# An antibody Fv against a Dopa 4,5-dioxygenase family protein

Target, from Bacteriovoracales (possibly a single domain): MNITVLDYHVHLYYDENSIEFAKDLAHRCKEKFPIEIWHFHEKFVGPHPMWSVQLSVQTADFGRVFEWITLNHKHLIVFTHPNTGDDLLDHTDHAIWLGKSLDLNIDIFKKA

Starting Fv: VH: QVQLVQSGAEVKKPGASVKVSCKASGYTFILKNVSWVRQAPGQGLEWMGVIWRFGDTDYAQKLQGRVTMTTDTSTSTAYMELRSLRSDDTAVYYCARQKATSLDVWGQGTTVTVSS VL: DIQMTQSPSSLSASVGDRVTITCRASEDIYYYLSWYQQKPGKAPKLLIYAASKLATGVPSRFSGSGSGTDFTLTISSLQPEDFATYYCQQGSYLTTFGQGTKLEIK

Here is the predicted structure of the unmutated complex.
């Protein structure tokens, strides 16, 4: 099987008490690395069981970006996965968790 | 490469509903976040809402309760339905792909005219 | 909601002029500012994203600057095809457009 990683998605999880730290972390990351910061959700969206923001990271930058996030995420839960085009595998077998793991709503990926 | 092609012009009476379609084509094989933006004659751009990649939505406050945005991933098509139409809903309606926080690819627009 | 205010509302200029359009947000929007060009009867076209980054295929005479609440679009040497209406857009909390700036030939 030829599996191509198109980019990496790094999801910062937060709640009303930690959203400002998540925003600060994301913007500090963008100042150092050429990431894309997506929308800061204040509700549950897609498979995510907490409020979240997606950081999109090019494969070439992933090692440096993930190292920096690992050392700086403090109390945030971070869910990272490659984007291979297979949403189910990317959110299950390919999942990387910092802090602790959570149960994702993966049923949305099992329907065509 | 990526194109968004919208359905044709509509003429509606007050109180009716309209549903505009927006089909993605090109090398992109999944429709991502889609914003809808309208423009009344001679006016500026007004954001209506966004449907996020996995189906969740956020709507502009003034349209909350009258608008529904959906997608059909099997056809790479987004839909915007506006109900209880009024004459001030006369506008060109655009769909646009949202990449991160900007709207990088736009449909050609759909003119909706609401008149009695 | 975040309000976006553009200045000026309209502007007359000649080919070759340097043109500056400003956009002010009602609250801090960091770098989440985009600029769009729209010609009559056409859909808007993305020019600048993330306050200062050129979208693909946009000529280098276009530039964006600013962060926080004050942002500027500059056209360094106006060309005939640049006569259009320009909109700023914040993406910090959902989406809001400025009211637009119409750039006309003098």
């Amino acid at each position: 099987m030829n599996i191509t990683v198109l980019d990496y998605h790094v999801h910062l999880y937060y709640d009303e008490n930690s959203i400002e730290f998540a925003k600060d972390l994301a913007h500090r990351c963008k100042e150092k690395f050429p990431i894309e910061i997506w929308h800061f959700h204040e509700k549950f969206v897609g498979p995510h069981p907490m409020w979240s923001v997606q950081l999109s990271v090019q494969t070439a930058d992933f090692g440096r970006v993930f190292e920096w996030i690992t050392l700086n995420h403090k109390h945030l839960i971070v869910f990272t996965h490659p984007n291979t085009g297979d949403d189910l595998l990317d959110h299950t077998d390919h999942a990387i968790w910092l802090g602790k793991s959570l149960d994702l709503n993966i049923d949305i990926f099992k329907k065509a | 490469q990526v194109q968004l092609v919208q359905s044709g012009a509509e003429v509606k009476k007050p109180g009716a509903s309209v549903k505009v379609s927006c089909k993605a084509s090109g090398y992109t094989f999944i429709l991502k976040n889609v914003s809808w933006v309208r423009q009344a004659p001679g006016q500026g751009l007004e954001w209506m809402g966004v449907i996020w990649r996995f189906g969740d939505t956020d709507y502009a406050q003034k349209l909350q309760g009258r608008v529904t945005m959906t997608t059909d991933t099997s056809t790479s098509t987004a839909y915007m339905e506006l109900r209880s139409l009024r004459s001030d809903d006369t506008a060109v309606y655009y769909c646009a792909r949202q990449k991160a926080t900007s709207l990088d690819v736009w449909g050609q627009g759909t003119t909706v005219t609401v008149s009695s | 909601d975040i309000q976006m205010t553009q200045s000026p509302s309209s502007l007359s200029a000649s080919v070759g002029d340097r043109v500056t359009i400003t956009c002010r947000a009602s609250e801090d929007i960091y770098y989440y500012l985009s600029w769009y060009q729209q010609k009559p009867g056409k859909a808007p076209k993305l020019l600048i994203y993330a306050a200062s980054k050129l979208a693909t295929g946009v000529p280098s005479r276009f530039s964006g600057s600013g962060s926080g609440t004050d942002f500027t679009l500059t056209i360094s040497s106006l060309q005939p095809e640049d006569f259009a209406t320009y909109y700023c857009q914040q993406g910090s909390y959902l989406t809001t457009f400025g009211q637009g700036t119409k750039l006309e030939i003098k």

The site centres on the target's Glu36–Pro47 stretch, flanked by helical residues including His27, Asp87, Ile108 and Phe109. Antibody residues are marked VH or VL and numbered sequentially along each chain; unmarked residues are the target's. All structures and binding effects here come from computation, not experiment.

Each design modifies the template, the best sequence so far, which is initially the starting Fv.

## VH W52R

VH Trp52, in CDR-H2, packs against His39 and His41. Arginine is predicted to diminish binding sharply, and no reliable pose emerges. A flexible, charged chain is probably a poor substitute for a broad ring against these histidines.

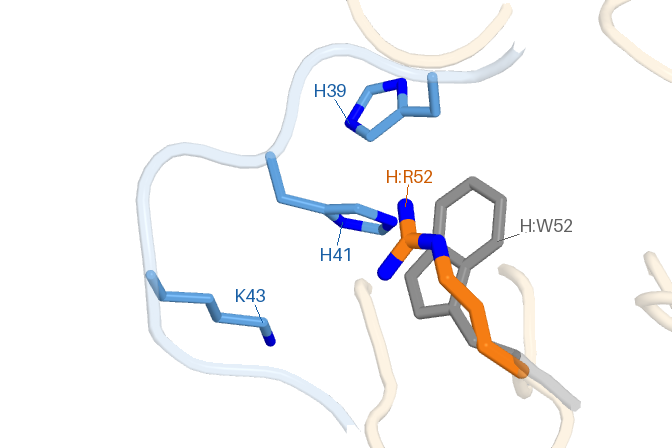
VH W52R overlaid on the template pose near His39, His41 and Lys43, with the old side chain gray, the new orange and the target blue. In every panel, a dashed line is a polar contact in that particular model; the text follows the consensus of the predictions, so the two can differ.

## VH D58E/VL Y30N

VH Asp58 forms a salt bridge with Lys43, while VL Tyr30 rests on His27. Predicted binding falls steeply, and the pose becomes uncertain. A longer acid may misalign the bridge, or asparagine may cover His27 poorly.

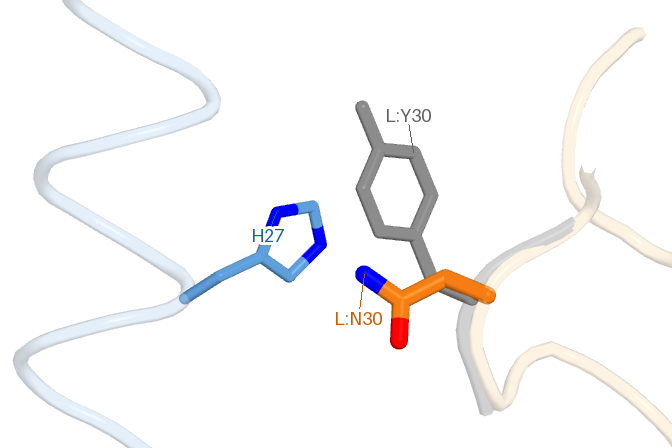
VL Y30N overlaid on the template pose beside His27.

## VH K32S/T57A

VH Lys32 has no stable contact, and VH Thr57 hydrogen-bonds to Lys43 through its backbone. Predicted binding hardly changes, so the template stays. Alanine keeps the bond, which needs no particular side chain, and VH Lys99 gains packing on Trp38.

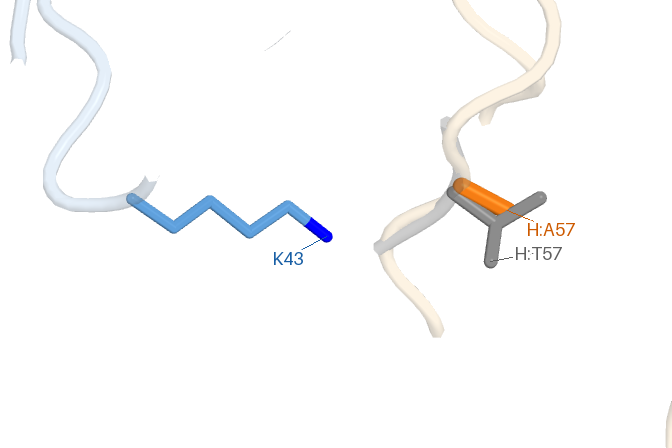
VH T57A beside Lys43.

## VH K99N/VL Y32V

VH Lys99, in CDR-H3, pairs with Glu36. VL Tyr32 hydrogen-bonds to His27 and packs against it and Ile37. These replacements are predicted to diminish binding greatly, leaving no dependable pose. Asparagine lacks the charge and valine the hydroxyl, and either loss could be responsible.

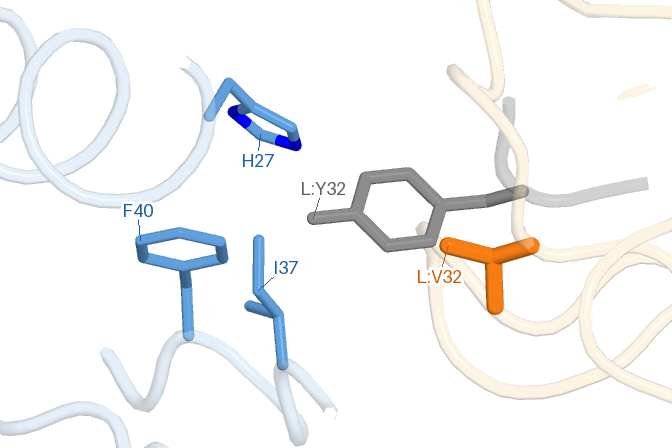
VL Y32V with His27, Ile37 and Phe40.

## VH D56N/K99S

VH Asp56 lies against Val45 and hydrogen-bonds to the Gly46 backbone; VH Lys99 bridges to Glu36. Modelled binding is much weaker, with no trustworthy pose. A second failure involving the lysine suggests that its salt bridge matters, though neutralizing VH Asp56 may contribute.

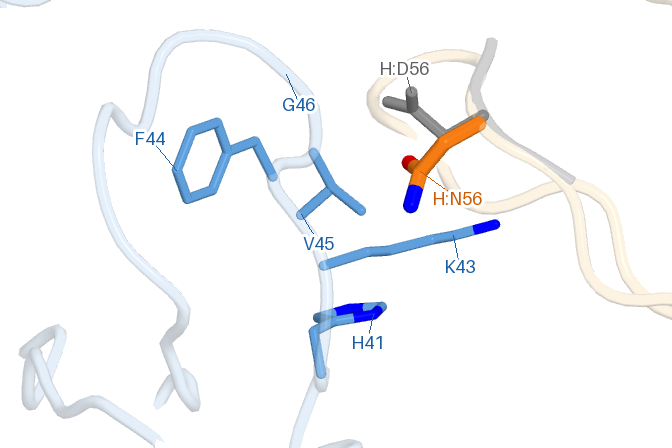
VH D56N overlaid on the template pose near Lys43, Val45 and Gly46.

## VH W52L/R53N

VH Trp52 covers His39 and His41, and VH Arg53 pairs with Asp87. The design is predicted to bind about as well as the template, which is retained. Leucine packs on Val45, and asparagine makes no lasting contact. VH Gln98 gains a hydrogen bond to His39, and VH Thr101 packs on Trp38 and His39. These contacts may offset the losses, and hydrophobic leucine seems to suit this position better than arginine.

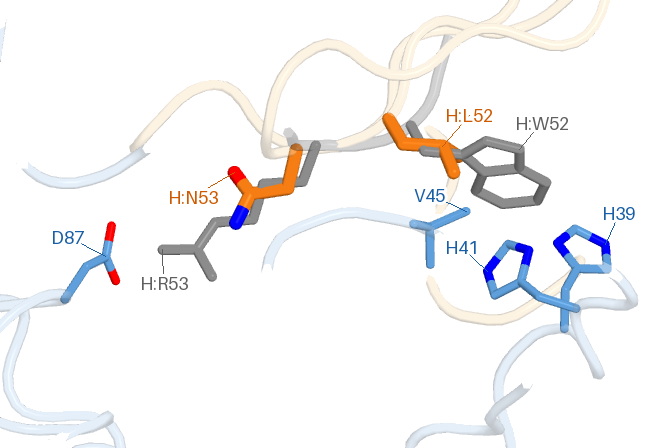
VH W52L/R53N with His39, His41, Val45 and Asp87.

## VH F54L/VL L94I

VH Phe54 nestles among Gly46, Pro47, Asp87, Ile108 and Phe109, whereas VL Leu94 only grazes His39. A large drop in binding is predicted, and the pose is unresolved. Leucine probably fills this mostly nonpolar patch less well than a ring, although the VL replacement may share the blame.

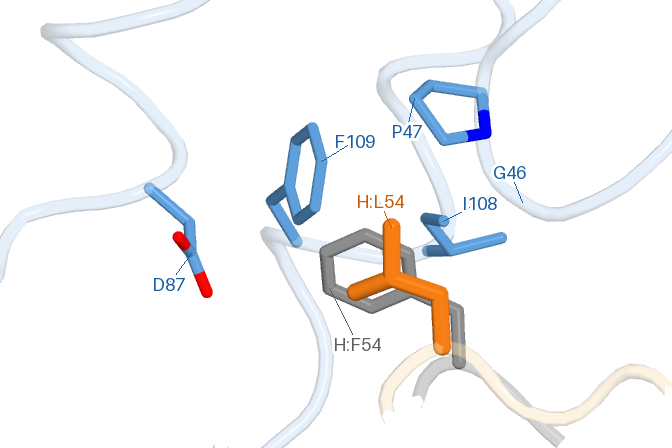
VH F54L overlaid on the template pose among Gly46, Pro47, Asp87, Ile108 and Phe109.

## VH R53P/VL S92L

VH Arg53 bridges to Asp87, while VL Ser92, in CDR-L3, has no regular partner. The pair is predicted to boost binding and becomes the template. Proline makes no steady contact, but leucine packs on Phe40 and VH Asn33 now meets Trp38. Added nonpolar packing plausibly helps, and proline may stiffen CDR-H2; their contributions cannot be separated.

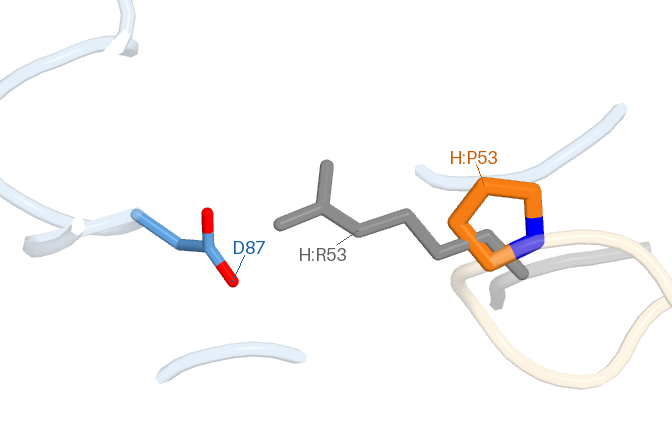
VH R53P near Asp87.

## VH T101S/VL Y31H

VH Thr101 brushes Ile37, and VL Tyr31 brushes Glu31. Replacing both is predicted to diminish binding severely. Neither new residue holds a contact, but such slight losses do not explain so large an effect.

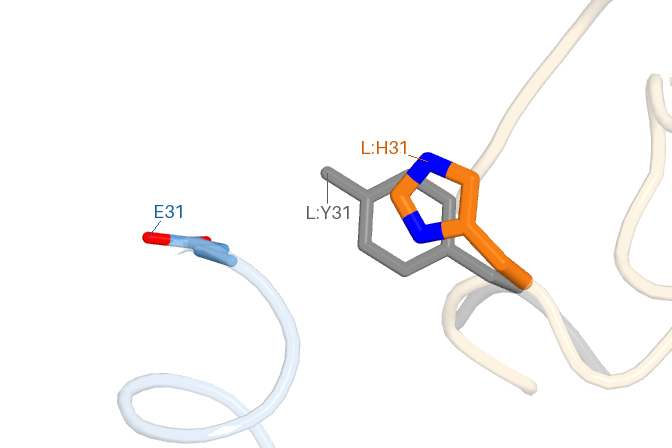
VL Y31H near Glu31.

## VL Y32E

In the current template, this CDR-L1 tyrosine packs on His27 and hydrogen-bonds to it. Glutamate is predicted to boost binding and is carried forward. It keeps the hydrogen bond and adds a salt bridge to Lys30, the likely source of the gain; the valine tried earlier could make neither. VL Tyr30 and VL Tyr93 also engage Lys23, while VH Lys32 loses a bridge it had formed with Asp87.

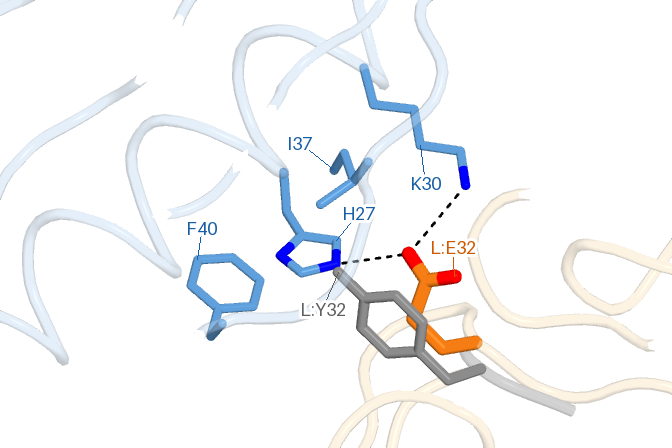
VL Y32E with His27, Lys30, Ile37 and Phe40.

## VH K32R/A100I

VH Lys32 now only skims Asp87, and VH Ala100 sits against Trp38. Computed binding drops heavily, and no convincing pose is found. Branched isoleucine may crowd Trp38, though an effect of the arginine cannot be excluded.

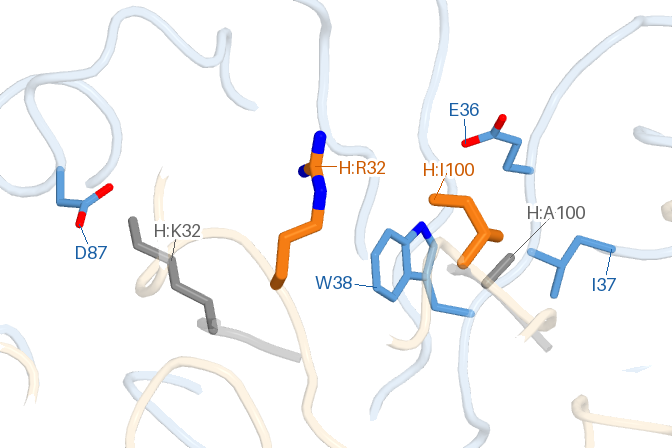
VH K32R/A100I with Glu36, Ile37, Trp38 and Asp87.

## VH S102R/VL Y31E

VH Ser102 lacks a stable contact, and VL Tyr31 lightly touches Glu31. Predicted binding stays level, and neither replacement is kept. Arginine bridges to Glu36 and glutamate to Lys30, but VH Lys99 loses its own bridge, VL Glu32 its His27 hydrogen bond and VL Tyr30 its Lys23 packing. The new charges apparently trade one set of contacts for another.

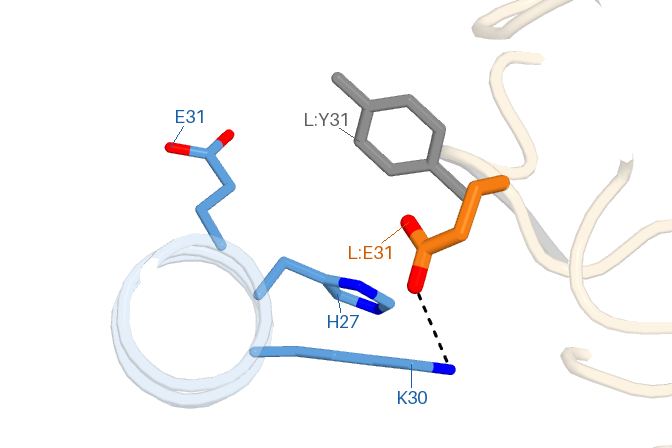
VL Y31E with His27, Lys30 and Glu31.

## VH F54K

VH Phe54 still occupies the patch bounded by Pro47, Ile108 and Phe109. Lysine alone is predicted to diminish binding drastically. It forms a salt bridge with Asp87 but abandons the rest of the patch; the pose shifts, and VH Ala100 leaves Trp38. An ion pair seemingly cannot repay the lost aromatic packing.

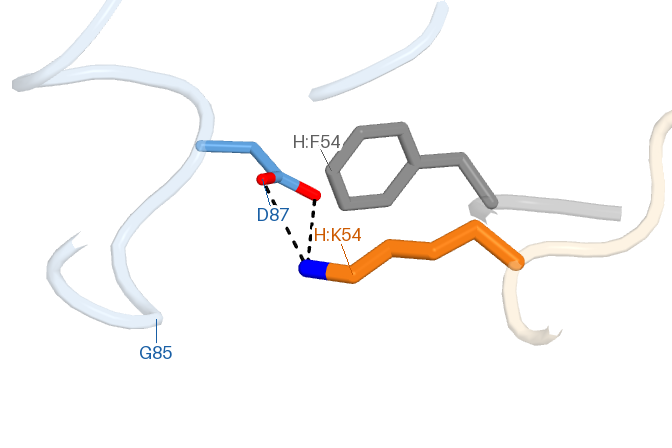
VH F54K near Gly85 and Asp87, with the template overlaid on the new pose.

## VH K99S/VL L94P

VH Lys99 pairs with Glu36, and VL Leu94 now packs on His39. Binding is expected to be far weaker, and the pose cannot be placed reliably. Loss of the lysine again accompanies a collapse, although proline could also distort CDR-L3.

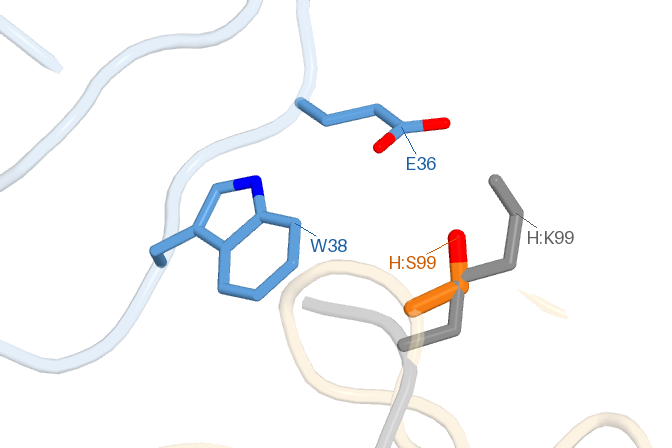
VH K99S near Glu36 and Trp38.

## VH N33E/P53E

VH Asn33, in CDR-H1, packs on Trp38, while VH Pro53 has no consistent contact. Together the glutamates are predicted to boost binding, and both are kept. VH Glu33 still packs on Trp38, and VH Glu53 lies near the like-charged Asp87, normally an unfavorable arrangement. The contacts leave this gain unexplained.

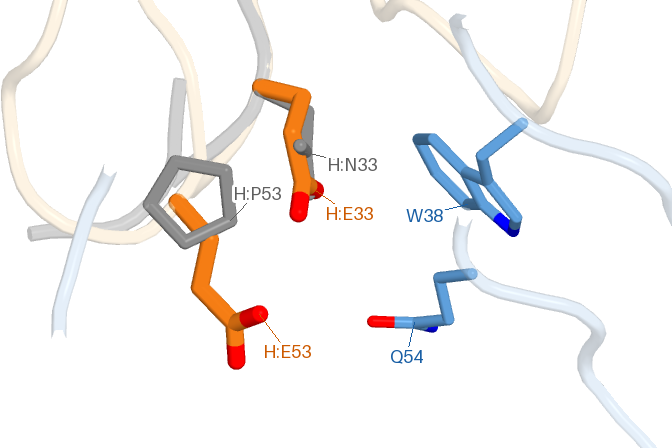
VH N33E/P53E with Trp38 and Gln54.

## The final design and the target's preferences

The best design carries VH N33E/R53E and VL Y32E/S92L. It is predicted to bind far better than the starting Fv, with a confidently modelled interface.

Final Fv: VH: QVQLVQSGAEVKKPGASVKVSCKASGYTFILKEVSWVRQAPGQGLEWMGVIWEFGDTDYAQKLQGRVTMTTDTSTSTAYMELRSLRSDDTAVYYCARQKATSLDVWGQGTTVTVSS VL: DIQMTQSPSSLSASVGDRVTITCRASEDIYYELSWYQQKPGKAPKLLIYAASKLATGVPSRFSGSGSGTDFTLTISSLQPEDFATYYCQQGLYLTTFGQGTKLEIK

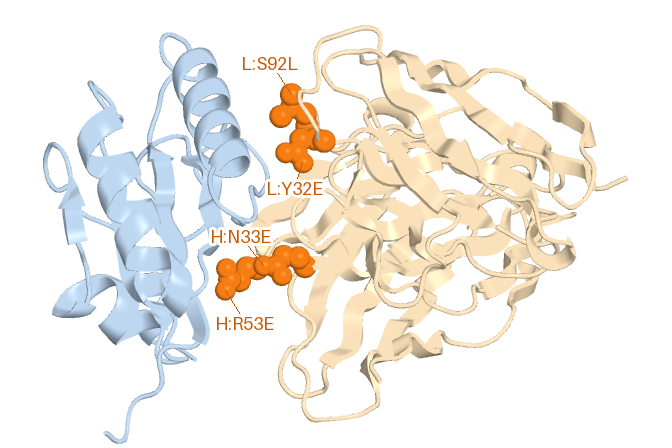
The final complex, with the target pale blue, the Fv pale orange and side chains that differ from the start as orange spheres.

The clearest predicted preferences are an aromatic ring at VH 54 for the Pro47/Ile108/Phe109 patch, a hydrophobic side chain at VH 52, and glutamate at VL 32 for His27 and Lys30.

Less certainly, because the replacements came in pairs, the predictions favor lysine at VH 99 for Glu36, a small residue at VH 100 against Trp38, aspartates at VH 56 and 58 for Gly46 and Lys43, and tyrosine at VL 30 on His27. Leucine at VL 92 against Phe40 and glutamates at VH 33 and 53 also belong to favored combinations.

A salt bridge to Asp87 appears dispensable, as does the VH 57 hydroxyl. The predictions argue against swapping the VH 52 or 54 rings for positive charges, and show no benefit from new ion pairs that merely displace existing ones.